# Reading a nanobody interface with tRNA (guanine-N(1)-)-methyltransferase

The target is a bacterial tRNA (guanine-N(1)-)-methyltransferase.

Target sequence: MRVDIISAFPDMFKAVANESIIKIAREKKFLDLEIHNLRDFTTDKHRSIDDTPYGGGPGMLLKAEPFFLAVEELASKKSFVVLLTPQGELLNQKKVQNLSKKEHFIMLCGHYEGVDERVRSLADAEISIGDYVLTGGELPAMVLLDSITRKQNGVLGSQESLLEESFEKSLLEYPQYTKPAEFRGMKVPDVLLSGNHQKIASWRAKQAVKRTSEKRPDLLKENK

Starting nanobody, numbered sequentially along the chain: QVQLVESGGGVVQPGRSLRLSCAASGFSIRYAYMGWYRQAPGKQRELVASINGFGGKTYYADSVKGRFTISRDNSKNTMYLQMNSLKPEDTAVYYCAKRRVRRNGRFALVWGQGTQVTVSS

Every structure and binding outcome here is a computational prediction, and none comes from an experiment.

## CDR1 and its neighbors

Round 1. What happens when the starting nanobody takes two mutations, Tyr31 to Leu in CDR1 and Arg103 to Gln in CDR3?

Prediction: Affinity is expected to fall sharply. In the starting design, Tyr31 rests against the target's Val71, Ala75 and Leu122, a nonpolar patch suited to a broad ring, while Arg103 only grazes the target's Asp40 and Phe41. The variant cannot be placed reliably on the target. Loss of the ring is the likelier cause, though the two mutations are not separated.

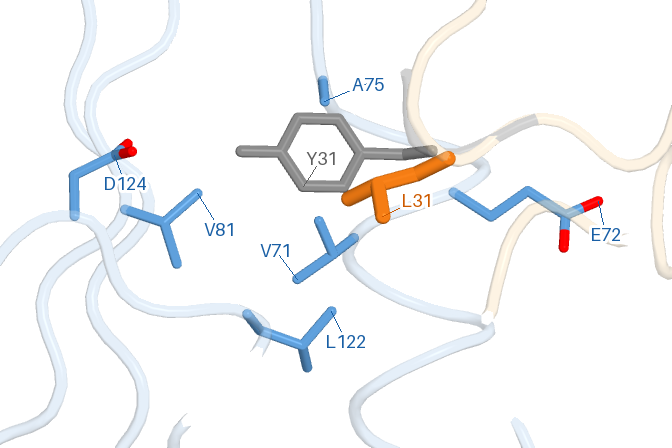
Tyr31 to Leu is overlaid on the earlier pose near target Val71, Ala75 and Leu122, with the old side chain gray, the new one orange and target residues blue. Throughout, dashed lines are the polar contacts of just the one model drawn; the text counts only contacts that most of the models share.

Round 2. How does the starting design respond to Arg30 to Tyr and Tyr33 to Leu, both in CDR1?

Prediction: It is predicted to bind far worse. Arg30 forms a salt bridge with the target's Asp124, which a neutral tyrosine cannot reproduce. Tyr33 has only marginal contact with the target's Glu72, although it may help shape the loop. No dependable pose emerges, and either mutation could contribute.

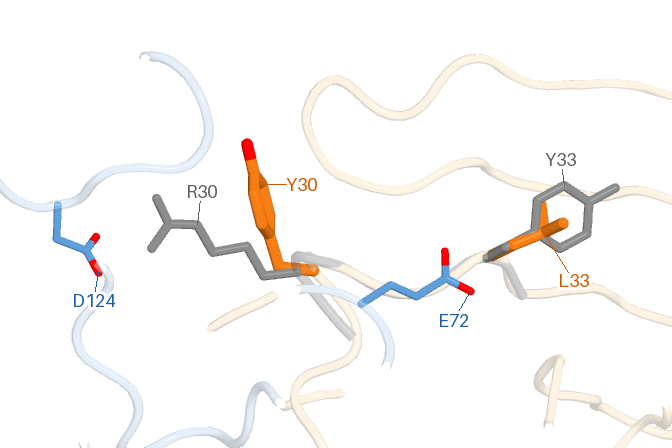
Arg30 to Tyr and Tyr33 to Leu are overlaid on the earlier pose, with target Glu72 and Asp124.

Round 3. What does Tyr31 to His do on its own?

Prediction: Predicted affinity is much lower than for the starting design, and the binding pose becomes uncertain. Histidine keeps a ring, but a smaller and more polar one, which probably covers the target's Val71, Ala75 and Leu122 less well. This single mutation shows that position 31 is sensitive in its own right.

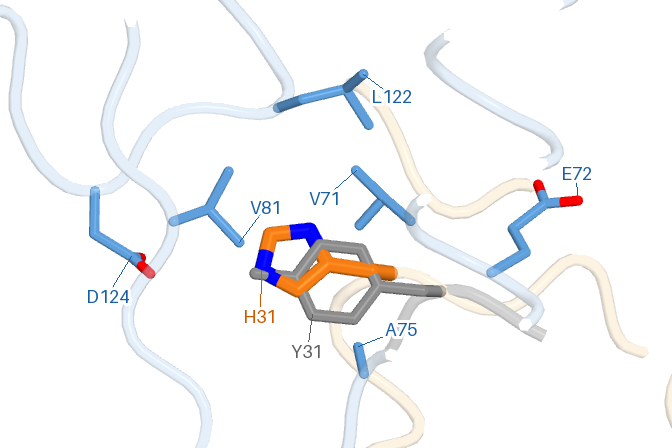
Tyr31 to His is shown with target residues including Val71, Ala75, Val81 and Leu122.

## CDR1 and CDR3

Round 4. Where does the design rank with Ala32 to Lys in CDR1 and Arg99 to His in CDR3?

Prediction: It ranks far lower than the start. Both original residues lie by the target's helical Glu72: Ala32 brushes it, and Arg99 forms a salt bridge with it. Histidine is shorter than arginine and mostly uncharged, and lysine may not fit where alanine does. Without a reliable pose for the variant, both explanations remain inferences.

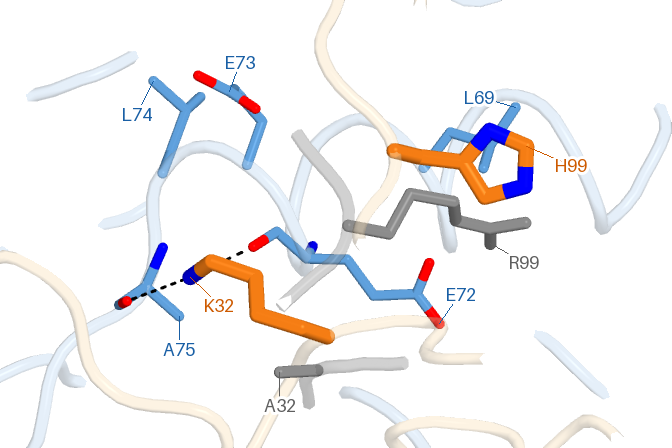
Ala32 to Lys and Arg99 to His appear with target Leu69 and Glu72 through Ala75.

Round 5. What follows from Val101 to His together with Arg103 to Asn, both in CDR3?

Prediction: The pair is predicted to diminish binding greatly relative to the start. Val101 sits against the target's Leu69, and its backbone hydrogen bonds to the target's Glu73, whereas Arg103 is peripheral. The variant has no well-defined placement. A bulkier, polar ring may disturb valine's close fit, but the second mutation cannot be cleared of blame.

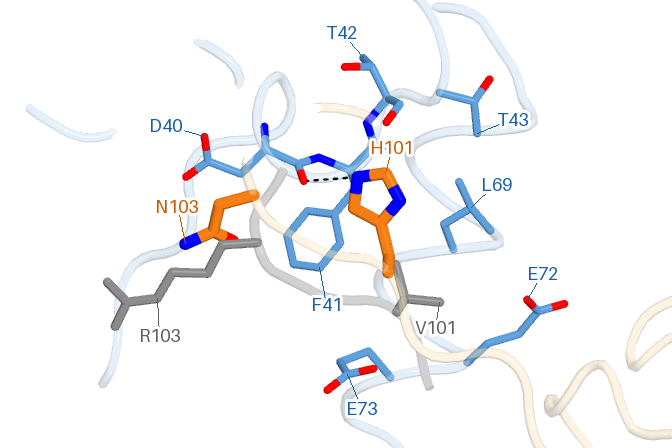
Val101 to His and Arg103 to Asn are shown with target residues including Asp40, Phe41, Leu69 and Glu73.

Round 6. What about Ser28 to Gly in CDR1, combined with Arg102 to Asn in CDR3?

Prediction: Predicted affinity falls far below that of the start, with no trustworthy pose. Ser28 lies against the target's Ala75 and Ser76 and shares a backbone-to-backbone hydrogen bond with that alanine. Glycine could still make this bond, but its flexibility may loosen the loop. Arg102 only skims the target's Asp40, yet its replacement may matter too.

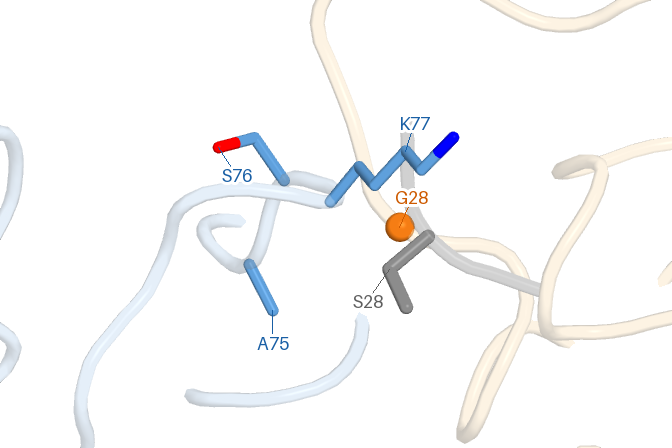
Ser28 to Gly is drawn beside target Ala75, Ser76 and Lys77.

Round 7. How does the single CDR3 mutation Asn104 to Lys fare?

Prediction: It ranks lower, so the starting design remains the current lead. Asn104 makes glancing contact with the target's Asp40 and Thr42. A lysine might seem a natural partner for that aspartate, but the variant yields no convincing pose, and the contacts do not explain the decline.

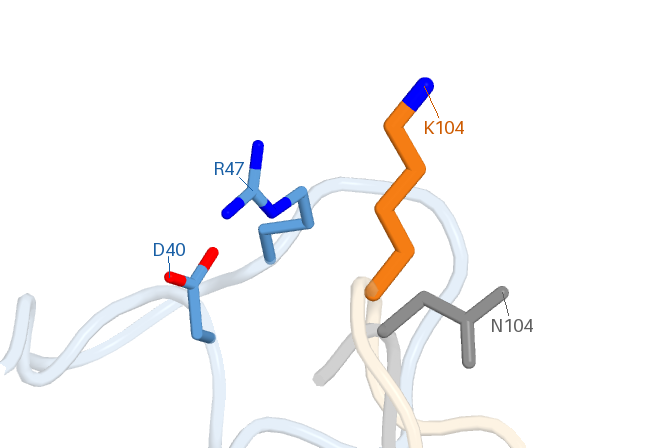
Asn104 to Lys is shown with target Asp40 and Arg47.

## CDR2

Round 8. What is the effect of Phe54 to Val in CDR2?

Prediction: Predicted affinity rises, and this variant becomes the current lead. Phe54 contacts the target's Phe68, Ser121 and Leu122, while valine here keeps only Phe68. Meanwhile, the binder's Tyr31 gains packing against the target's Val81 and a hydrogen bond to the backbone of Leu122. A smaller nonpolar side chain may give Tyr31 room to settle, so a mutation has to be judged by its neighbors' contacts as well as its own.

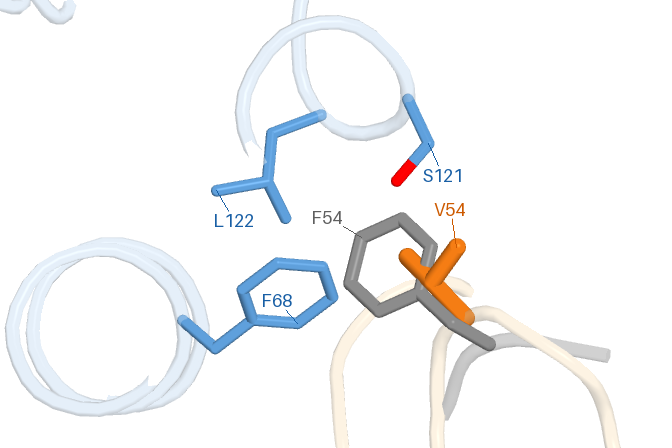
Phe54 to Val appears with target Phe68, Ser121 and Leu122.

## The middle of CDR3, with CDR1

Round 9. With Val54 carried forward, what comes of Ala32 to Asn in CDR1 and Gly105 to His in CDR3?

Prediction: The variant is predicted to bind much worse than the current lead. Ala32 lightly meets the target's Glu72, and Gly105 just reaches the target's Asp40, Thr42 and Thr43. Both mutations add bulk, and replacing glycine also restricts the backbone. Crowding or loop strain is plausible, but the pose is too uncertain to tell.

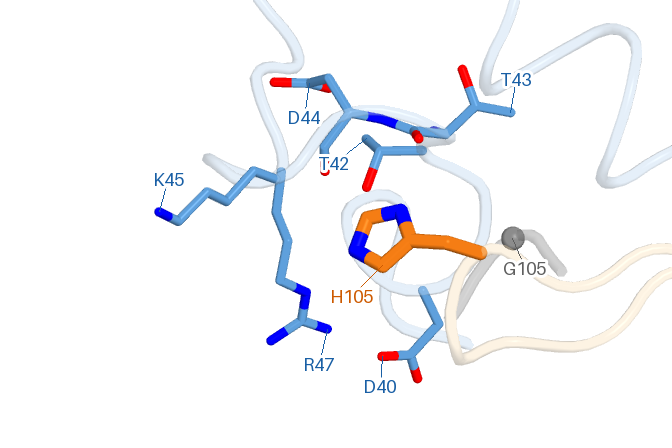
Gly105 to His is overlaid on the earlier pose, with target residues including Asp40, Thr42 and Thr43.

Round 10. How does the current lead respond to Arg102 to Tyr in CDR3?

Prediction: The mutation is predicted to boost binding, and it joins Val54 in the current lead. Tyrosine, like arginine before it, hardly touches the target's Asp40. The difference appears next door, where the binder's Arg103 now leans on the target's Phe41. An aromatic residue at 102 may therefore act indirectly, by helping to position the loop.

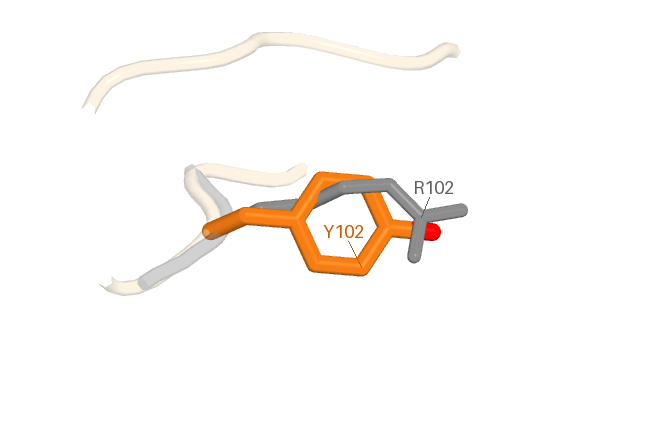
Arg102 to Tyr is shown with no target residue near enough to draw.

Round 11. What if the same position changes again, Tyr102 to Asn?

Prediction: Predicted affinity is far lower, and the current lead keeps Tyr102. Asparagine loses even the faint contact with the target's Asp40. Farther away, the target's Glu73 loses its salt bridge to the binder's Lys98 and its packing with Val101. This suggests that a small polar residue at 102 supports the binding shape of CDR3 poorly, which may also contribute to the result of round 6.

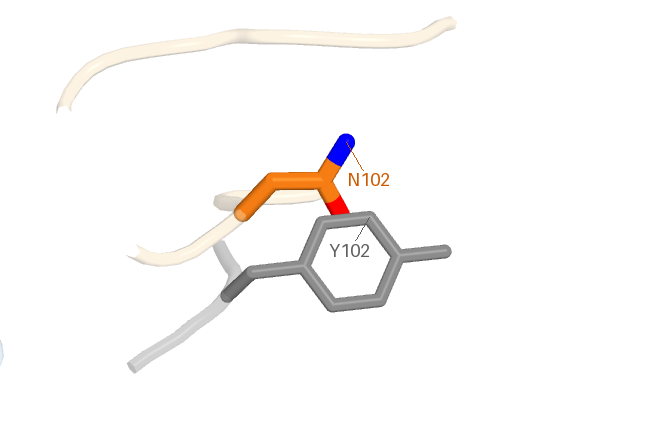
Tyr102 to Asn appears without target residues, as none lies close enough.

Round 12. Where does Val101 to Thr, in CDR3, place the design?

Prediction: It ranks far lower than the current lead. Valine fits against the target's Leu69, Glu72 and Glu73, with a backbone hydrogen bond to Glu73, while threonine retains only the Leu69 contact. The binder's Lys98 and Arg99 lose their salt bridges to Glu73 and Glu72, respectively, and its Asn77 parts from the target's Lys77. A new salt bridge from the binder's Arg103 to Glu73 does not compensate.

Threonine has nearly valine's shape, with a hydroxyl in place of a methyl. The result thus points to a need for nonpolar surface here, in keeping with the histidine variant of round 5.

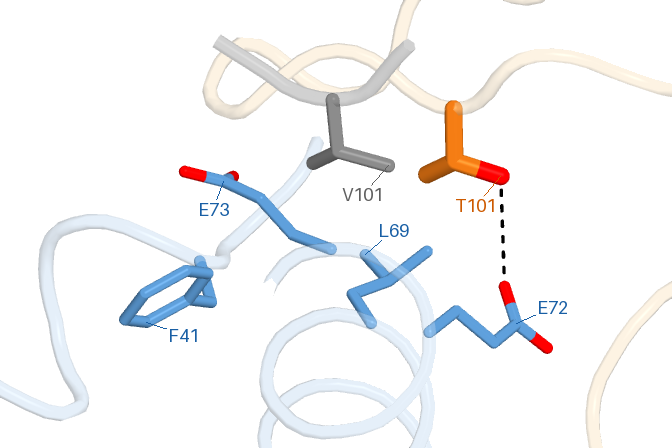
Val101 to Thr is drawn with target Phe41, Leu69, Glu72 and Glu73.

Round 13. What do Ile29 to Val in CDR1 and Tyr102 to Phe in CDR3 do together?

Prediction: The design is predicted to bind better, and both mutations pass into the current lead. Neither isoleucine nor valine at 29 has a persistent target contact, and phenylalanine at 102 only grazes the target's Asp40, as tyrosine does. Elsewhere, the binder's Arg100 adds packing against the target's Glu73. A subtle adjustment of the loops is a reasonable inference, but neither mutation can take the credit alone.

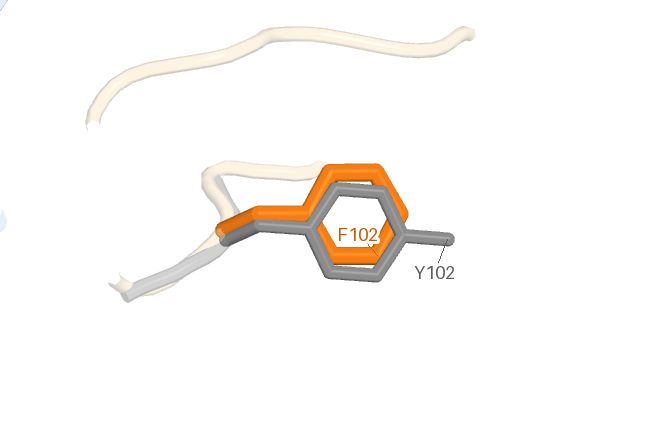
Tyr102 to Phe is shown with no target residue within drawing distance.

Round 14. What happens with Gly105 to Lys in CDR3?

Prediction: Predicted affinity falls steeply, and the current lead keeps its glycine. Where glycine merely brushes the target's Asp40, Thr42 and Thr43, lysine lies against Thr43 and Asp44 and hydrogen bonds to the Asp44 backbone. However, the binder's Arg100 and Val101 both lose their packing with the target's Glu73. A large side chain at 105 seems to shift CDR3 away from more valuable contacts, a reading that also fits round 9.

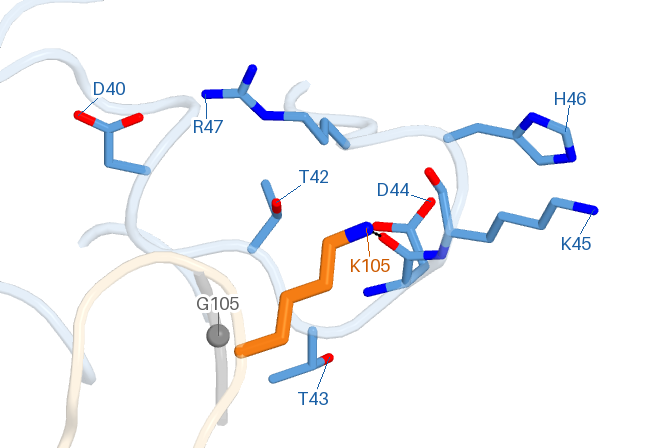
Gly105 to Lys appears with target Asp40 and Thr42 through Arg47.

## The whole interface

The best design overall comes from round 13 and carries Ile29 to Val, Phe54 to Val and Arg102 to Phe. Its predicted affinity is far higher than that of the start, and its interface is modelled with confidence.

Final sequence: QVQLVESGGGVVQPGRSLRLSCAASGFSVRYAYMGWYRQAPGKQRELVASINGVGGKTYYADSVKGRFTISRDNSKNTMYLQMNSLKPEDTAVYYCAKRRVFRNGRFALVWGQGTQVTVSS

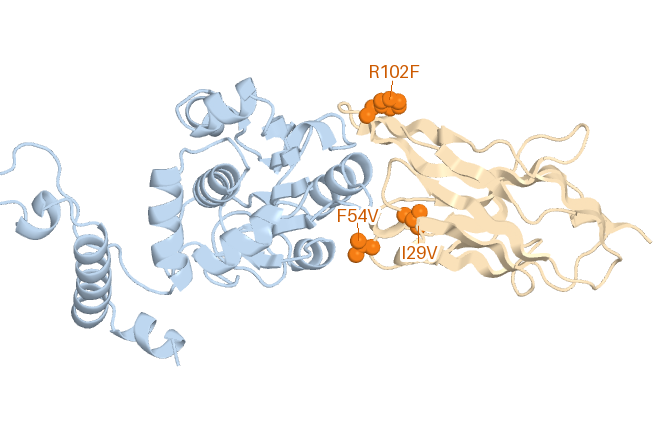
The final complex shows the target in pale blue and the binder in pale orange, with side chains that differ from the start as orange spheres.

What does this target want from a binder? The predictions favor positive side chains facing its acidic residues: binder Arg30 with target Asp124, Arg99 with Glu72, and Lys98 and Arg100 with Glu73. They also favor well-fitted nonpolar contacts. The binder's Tyr31 covers the target's Val71, Ala75, Val81 and Leu122, Val101 and Phe107 meet the target's Leu69, and a compact Val54 reaches the target's Phe68, Ser121 and Leu122 in the final model. The binder's Ser28 adds a backbone hydrogen bond to target Ala75, and Arg103 rests on target Asp40 and Phe41.

At the edge of the interface, the predictions favor an aromatic residue at binder position 102 and keeping Asn104 and Gly105. They argue against histidine at 31, polar residues at 101, asparagine at 102 and lysine at 104 or 105. Larger residues at 32 also look unfavorable, though they appear only in paired mutations. Above all, the predictions favor preserving the CDR3 contacts with the target's Glu72 and Glu73 over adding new ones at the rim.